A leucine exposed on a helix, with charged and polar side chains around it, marked the site on the target, beta-carbonic anhydrase 1 from Alphaproteobacteria.

Target sequence: MSNNSLLLERNDRFAETFSSADLPILPKLGTLVLTCIDARVDPAHVLGLELGDAVVLRNNGGRVTKSVINEIATLAFMVAKMAPDRDPDFHVVLMQHTQCGAQNFANPDFRDALRDKLGIDVSDYAITDQETDLLRDINRLRDAAEIPGHLTVSALLYDVKSGQVREIVPPRELARLREPPKNENTGG

Starting minibinder, 68 residues: GFTKKQLAEIKYVEGRMERVLKQGVKEGESVETQKDLLETFIYVNGQLNEDMVDYLLKQMDKMVAAAQ

Predicted starting complex, target first:
């Protein structure tokens, strides 16, 4: 008996009512969700995503790494090629969660052990404080010149104990974030 | 003068700014990076008008200076 027996049985049930054969390759919501690989944090369940709604990326910690930046830039390029007559909004959603296992990567002893024993640097995946790391990741997207300015970013925090999602940062256009602050006082 | 609702939002934002600053100082971030993170937090908030933003930016300067 293989581990696949349960997965295939569940897929049999899924296929019985399947009606999505004509979904386009581009996501219906124009949305990419980045989140942690934690088994409790499936975006389809947490955010009620249907097939074809969104592109989903997952990594340890749900952090904006160079690899994530490359994936977003590649997707933005493909969207522009496939829909050249439109300037569609495209939304990057960063979702962090409480009780993240990647908090272990913030421990220097753990990082040093991974580097010494496996040659792996996990610094970019570390979670130190979920809300602060969301802001750091927004800044990483802001600073990534390969990502078009018309994309938006937002930030969500999922509480694994309550099942509730809070909006930490509402959608913000990257082009706006890239502009130097000029009218910071009340002289408006 | 801020309204009661505006003062409540300001206090909420200041508390979160303090969390962001404390973490940045703990990680050894430069003053420039600390200010950049706090500015991002202030500017991305959808509930702040221009007067509230100006107030919070002044508070940011004080908070960053105090943490050094």
């Amino acid at each position: 008996m293989s581990n696949n027996s349960l997965l295939l049985e569940r897929n049999d049930r899924f296929a019985e009512t399947f009606s999505s054969a004509d979904l386009p390759i581009l996501p219906k919501l124009g949305t990419l969700v980045l989140t942690c690989i934690d088994a409790r944090v499936d975006p389809a369940h947490v955010l009620g995503l249907e097939l074809g709604d969104a592109v989903v990326l997952r990594n340890n910690g749900g952090r904006v790494t160079k690899s994530v930046i490359n994936e977003i830039a590649t997707l933005a390029f493909m969207v522009a090629k496939m829909a050249p007559d439109r300037d569609p909004d495209f939304h990057v959603v960063l979702m962090q969660h409480t009780q993240c296992g990647a908090q272990n990567f913030a421990n220097p002893d753990f990082r040093d052990a991974l580097r010494d024993k496996l040659g792996i640097d996990v610094s970019d995946y570390a979670i130190t404080d979920q809300e602060t790391d969301l802001l750091r990741d927004i800044n990483r997207l802001r600073d990534a010149a390969e990502i078009p300015g018309h994309l938006t970013v937002s930030a969500l925090l999922y509480d694994v104990k309550s099942g509730q999602v809070r909006e930490i940062v509402p959608p913000r256009e990257l082009a706006r974030l890239r502009e130097p602050p000029k009218n910071e006082n009340t002289g408006g | 003068g801020f309204t009661k609702k505006q003062l409540a939002e300001i206090k909420y934002v200041e508390g979160r700014m303090e969390r962001v600053l404390k973490q940045g100082v703990k990680e050894g971030e430069s003053v420039e990076t600390q200010k950049d993170l706090l500015e991002t937090f202030i500017y991305v908030n959808g509930q702040l008008n221009e007067d509230m933003v100006d107030y919070l930016l002044k508070q940011m300067d004080k908070m960053v200076a105090a943490a050094q």

That leucine, target L135, lay against L37 and F41 of the binder's second helix, while target E131, R136 and R142 formed salt bridges with binder R16, E29 and D36. All structures and binding effects here came from computation, not experiment. Each variant was made from, and compared with, the best design so far, called the reference.

## Variant 1: V44L

V44L, in the binder's second helix, scored below the starting design. The valine had rested against target V169 and R172, with a backbone hydrogen bond to R172. The leucine variant could not be placed reliably on the target, so its contacts offered no explanation.

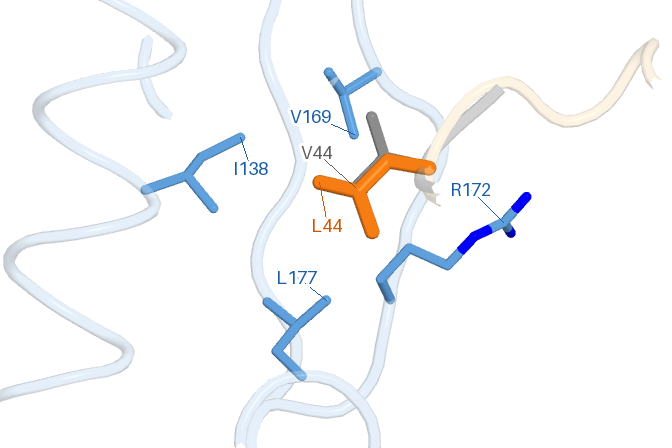
V44L with target I138, V169, R172 and L177, showing the old side chain in gray, the new in orange and target residues in blue. Only one of the repeated predictions is pictured each time, with dashes for its possible hydrogen bonds; the discussion ignores those that don't recur across predictions.

## Variant 2: F41L

Computed binding went up with F41L, also in the second helix, and the swap was kept. Both side chains touched target L135, but binder E27 now gained a hydrogen bond and packing with target T128 and a salt bridge to R136. The smaller leucine may have let the binder settle better against the target helix.

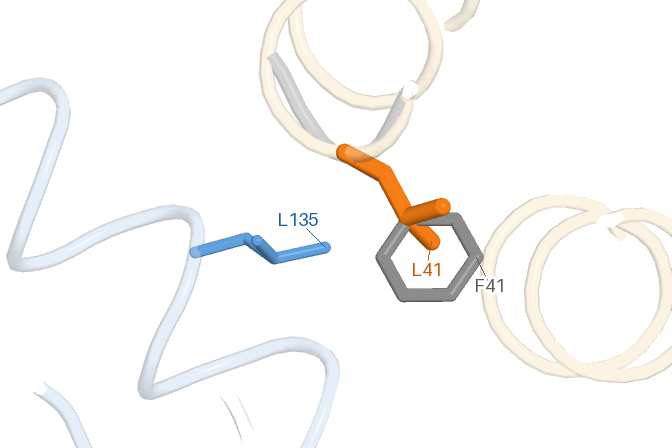
F41L beside target L135.

## Variant 3: L37S

The predicted effect of L37S was negative. This second-helix leucine had covered target L135 and R136, whereas serine only grazed L135 and N139. A short polar side chain probably left the hydrophobic patch poorly covered.

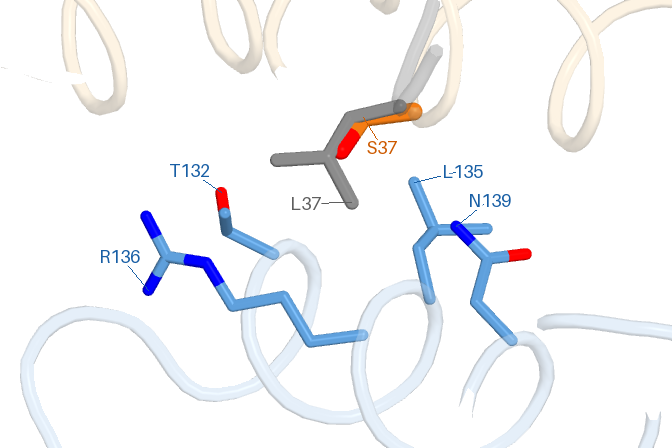
L37S with target T132, L135, R136 and N139.

## Variant 4: G24L

With G24L in its first helix, the binder was predicted to bind more tightly and became the reference. Glycine had scarcely reached target R136, while leucine lay against T132. That contact may have helped, or simply replacing a flexible glycine may have steadied the helix.

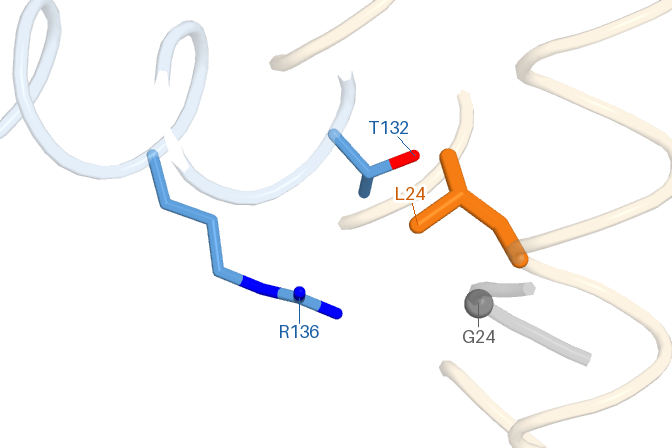
G24L with target T132 and R136.

## Variant 5: G46P and D54I

G46P in a loop and D54I in the third helix together scored above the reference, and both were carried forward. Proline met target P170, where glycine had only brushed R172. The backbone hydrogen bond to target R172 passed from binder V44 to Y43, and V44 stopped leaning on that arginine. Binder position 54 had no lasting target contact before or after. Proline plausibly stiffened the loop, but neither swap was tested alone.

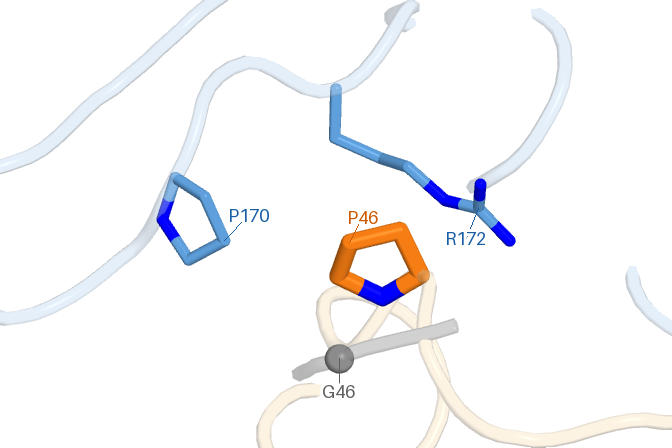
G46P with target P170 and R172.

## Variant 6: E27K and L37M

Pairing E27K in the first helix with L37M in the second sent computed binding down. Lysine gave up the glutamate's contacts with target T128 and put a positive charge near R136, its former salt-bridge partner. Methionine kept the leucine's contacts with target L135 and R136 and added T132. Charge repulsion seemed the likelier cause, although the two effects could not be separated.

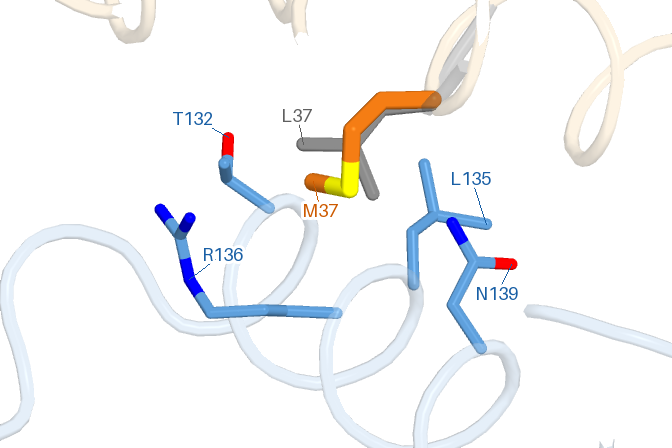
L37M with target T132, L135, R136 and N139.

## Variant 7: D36Q

The D36Q variant was predicted to bind more weakly. From the second helix, aspartate had made a hydrogen bond to target N139 and a salt bridge to R142. Glutamine hardly reached N139, and binder T40 also lost its hydrogen bond to R142. The negative charge probably held this polar cluster together.

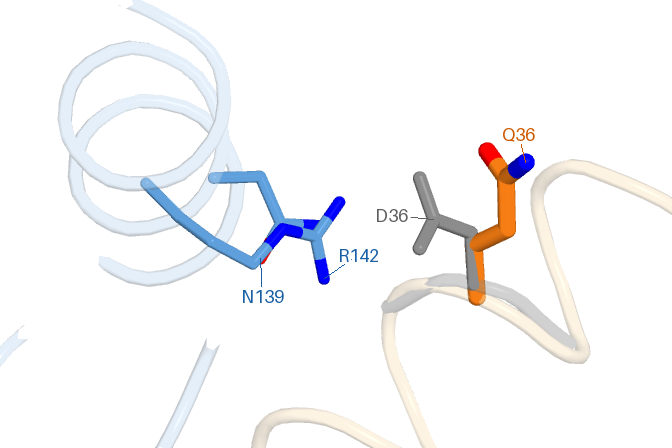
D36Q with target N139 and R142.

## Variant 8: L24T

L24T left computed binding about the same, and leucine stayed. Threonine only skimmed target T132 and R136, while binder Q23 took up packing on T132. Binder R19 lost its salt bridge to target D129, and binder V20 its contact with E131. This tolerance suggested that the earlier gain at position 24 owed more to removing glycine than to leucine's own contact.

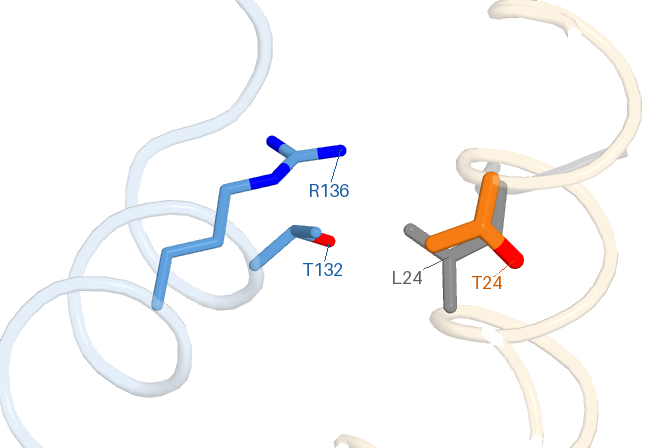
L24T with target T132 and R136.

## Variant 9: L41F

Restoring phenylalanine with L41F scored far below the reference. The ring still touched target L135. Elsewhere, binder V20 left target E131, while binder Q23 and V44 gained contacts with target T132 and R172, respectively. These shifts did not explain so large a drop, but its direction agreed with variant 2: the ring apparently fitted less well than leucine.

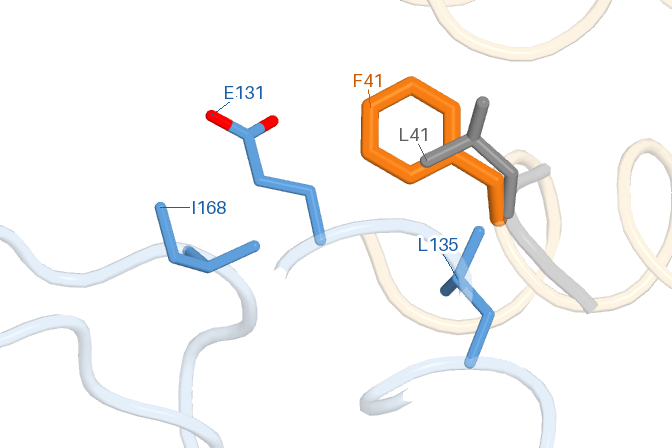
L41F with target E131, L135 and I168.

## Variant 10: R16Y

R16Y, in the first helix, had a negative predicted effect. Arginine had formed a salt bridge with target E131 and a hydrogen bond to the backbone of I168; tyrosine offered only a hydrogen bond to E131. Binder R19, V20 and T40 also lost their respective links to target D129, E131 and R142. Arginine's long, flexible, charged side chain may have been needed to span both partners.

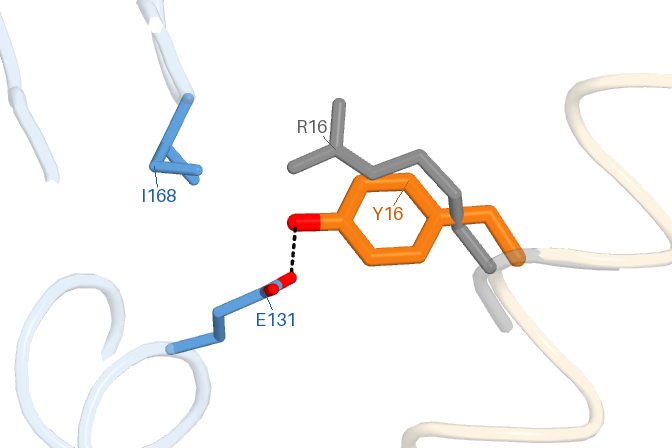
R16Y with target E131 and I168.

## Variant 11: R19L and E27M

When R19L and E27M were combined in the first helix, computed binding went down sharply. Leucine lost the arginine's salt bridges to target D129 and E131 and found no stable partner. Methionine stayed against target T128 but lacked the glutamate's hydrogen bond there and its salt bridge to R136. Binder V20 also parted from E131. Losing complementary charges at both positions was a likely cause, though each swap's share was unknown.

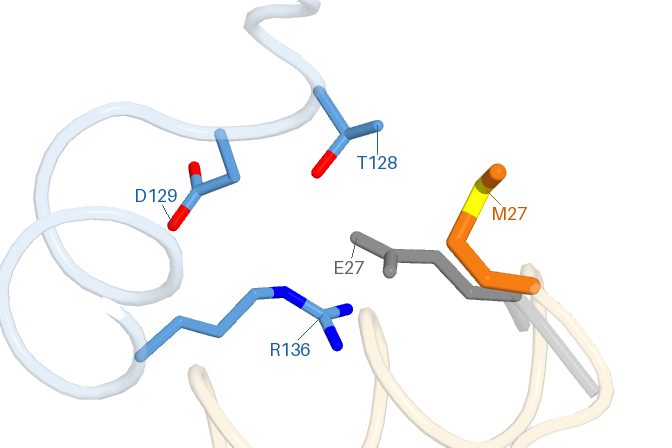
E27M with target T128, D129 and R136.

## Variant 12: V44Y

V44Y was predicted to make the design bind far more weakly. In the reference, valine touched target V169 and L177. Tyrosine kept these, added I138, V153, P170 and R172, and hydrogen-bonded to the backbones of V153 and R172, while binder T40 lost its hydrogen bond to target R142. The added contacts did not account for the loss; the ring may have been too bulky to fit without strain.

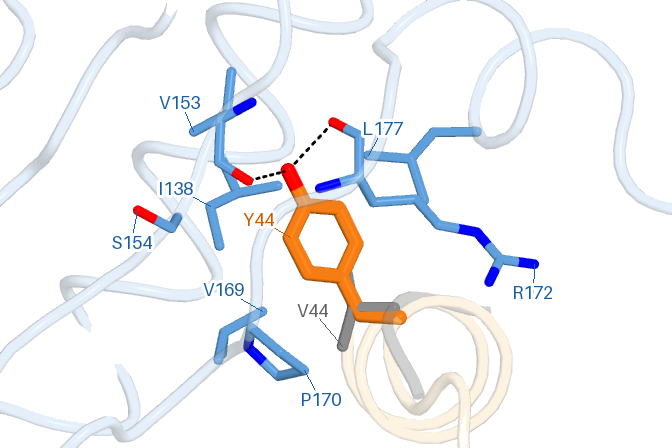
V44Y with target I138, V153, S154, V169, P170, R172 and L177.

## Variant 13: V44L

Repeated on the current reference, V44L again scored below valine. This time leucine could be placed, keeping target V169 and L177 and reaching I138 and R172 as well. As with tyrosine, touching more of the target did not help, which suggested a space better suited to a small side chain.

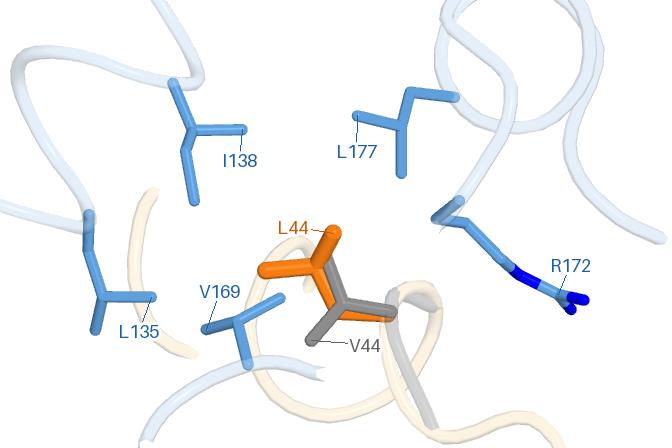
V44L with target L135, I138, V169, R172 and L177.

## Variant 14: R19K

The predicted effect of R19K was roughly neutral, and arginine was retained. Lysine made only glancing contact with target E131, in place of salt bridges to D129 and E131. Binder R16 lost its salt bridge to E131 too, and binder V20 its packing there. These particular pairings thus appeared dispensable, at least while positive charge remained nearby.

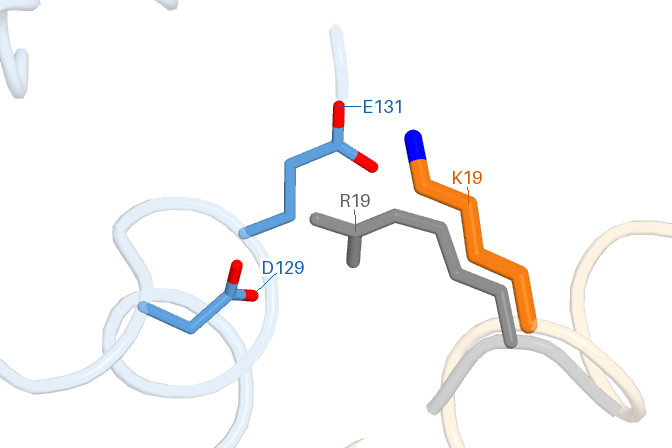
R19K with target D129 and E131.

## Variant 15: L24P and L41F

L24P with L41F scored far below the reference. Proline lost the contact with target T132, while phenylalanine remained on L135. Binder R19 lost both salt bridges, binder R16 exchanged its hydrogen bond to target I168 for packing on E131, and binder K26 approached the like charges of target R63 and R136. Proline may have distorted the first helix, but L41F alone had already caused a large drop, so proline's cost remained uncertain.

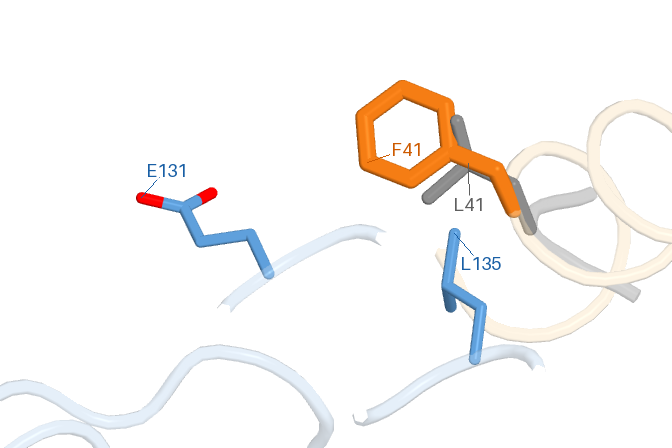
L41F with target E131 and L135.

## The best design and what the predictions favored

Variant 5 was the best overall, carrying G24L, F41L, G46P and D54I. It scored far above the start, and its interface was modelled with confidence.

Final sequence: GFTKKQLAEIKYVEGRMERVLKQLVKEGESVETQKDLLETLIYVNPQLNEDMVIYLLKQMDKMVAAAQ

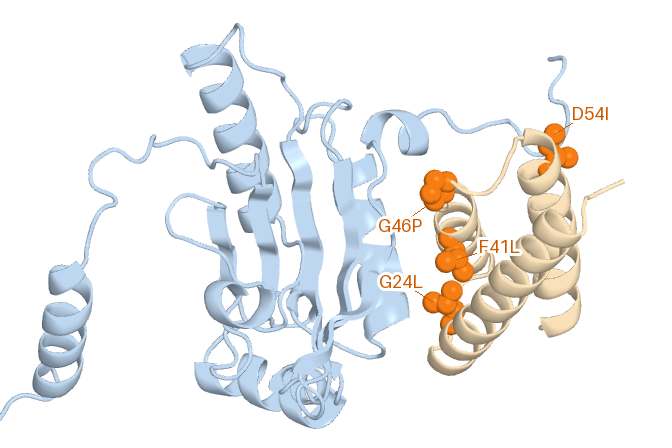
The final complex, with the target in pale blue, the binder in pale orange and side chains that differ from the start as orange spheres.

The predictions favored a binder with a compact aliphatic core: leucines at 37 and 41 over target L135, and valine at 44 against target V169 and L177. Binder position 24 accepted leucine or threonine, and proline at 46, beside target P170, was favored in combination with isoleucine at 54.

Around that core, they favored complementary charges. Binder D36 faced target R142 and N139, supported by binder T40, and binder R16 reached target E131 and the I168 backbone. Binder position 19 accepted arginine or lysine. Binder E27 appeared to suit target T128 and R136, although it was only changed in paired swaps.

The changes to avoid in the binder were phenylalanine at 41, larger side chains at 44, serine at 37 and the neutral replacements tried at 16 and 36. On the weaker evidence of paired swaps, the predictions also argued against proline at 24 and against removing the matching charges at 19 and 27.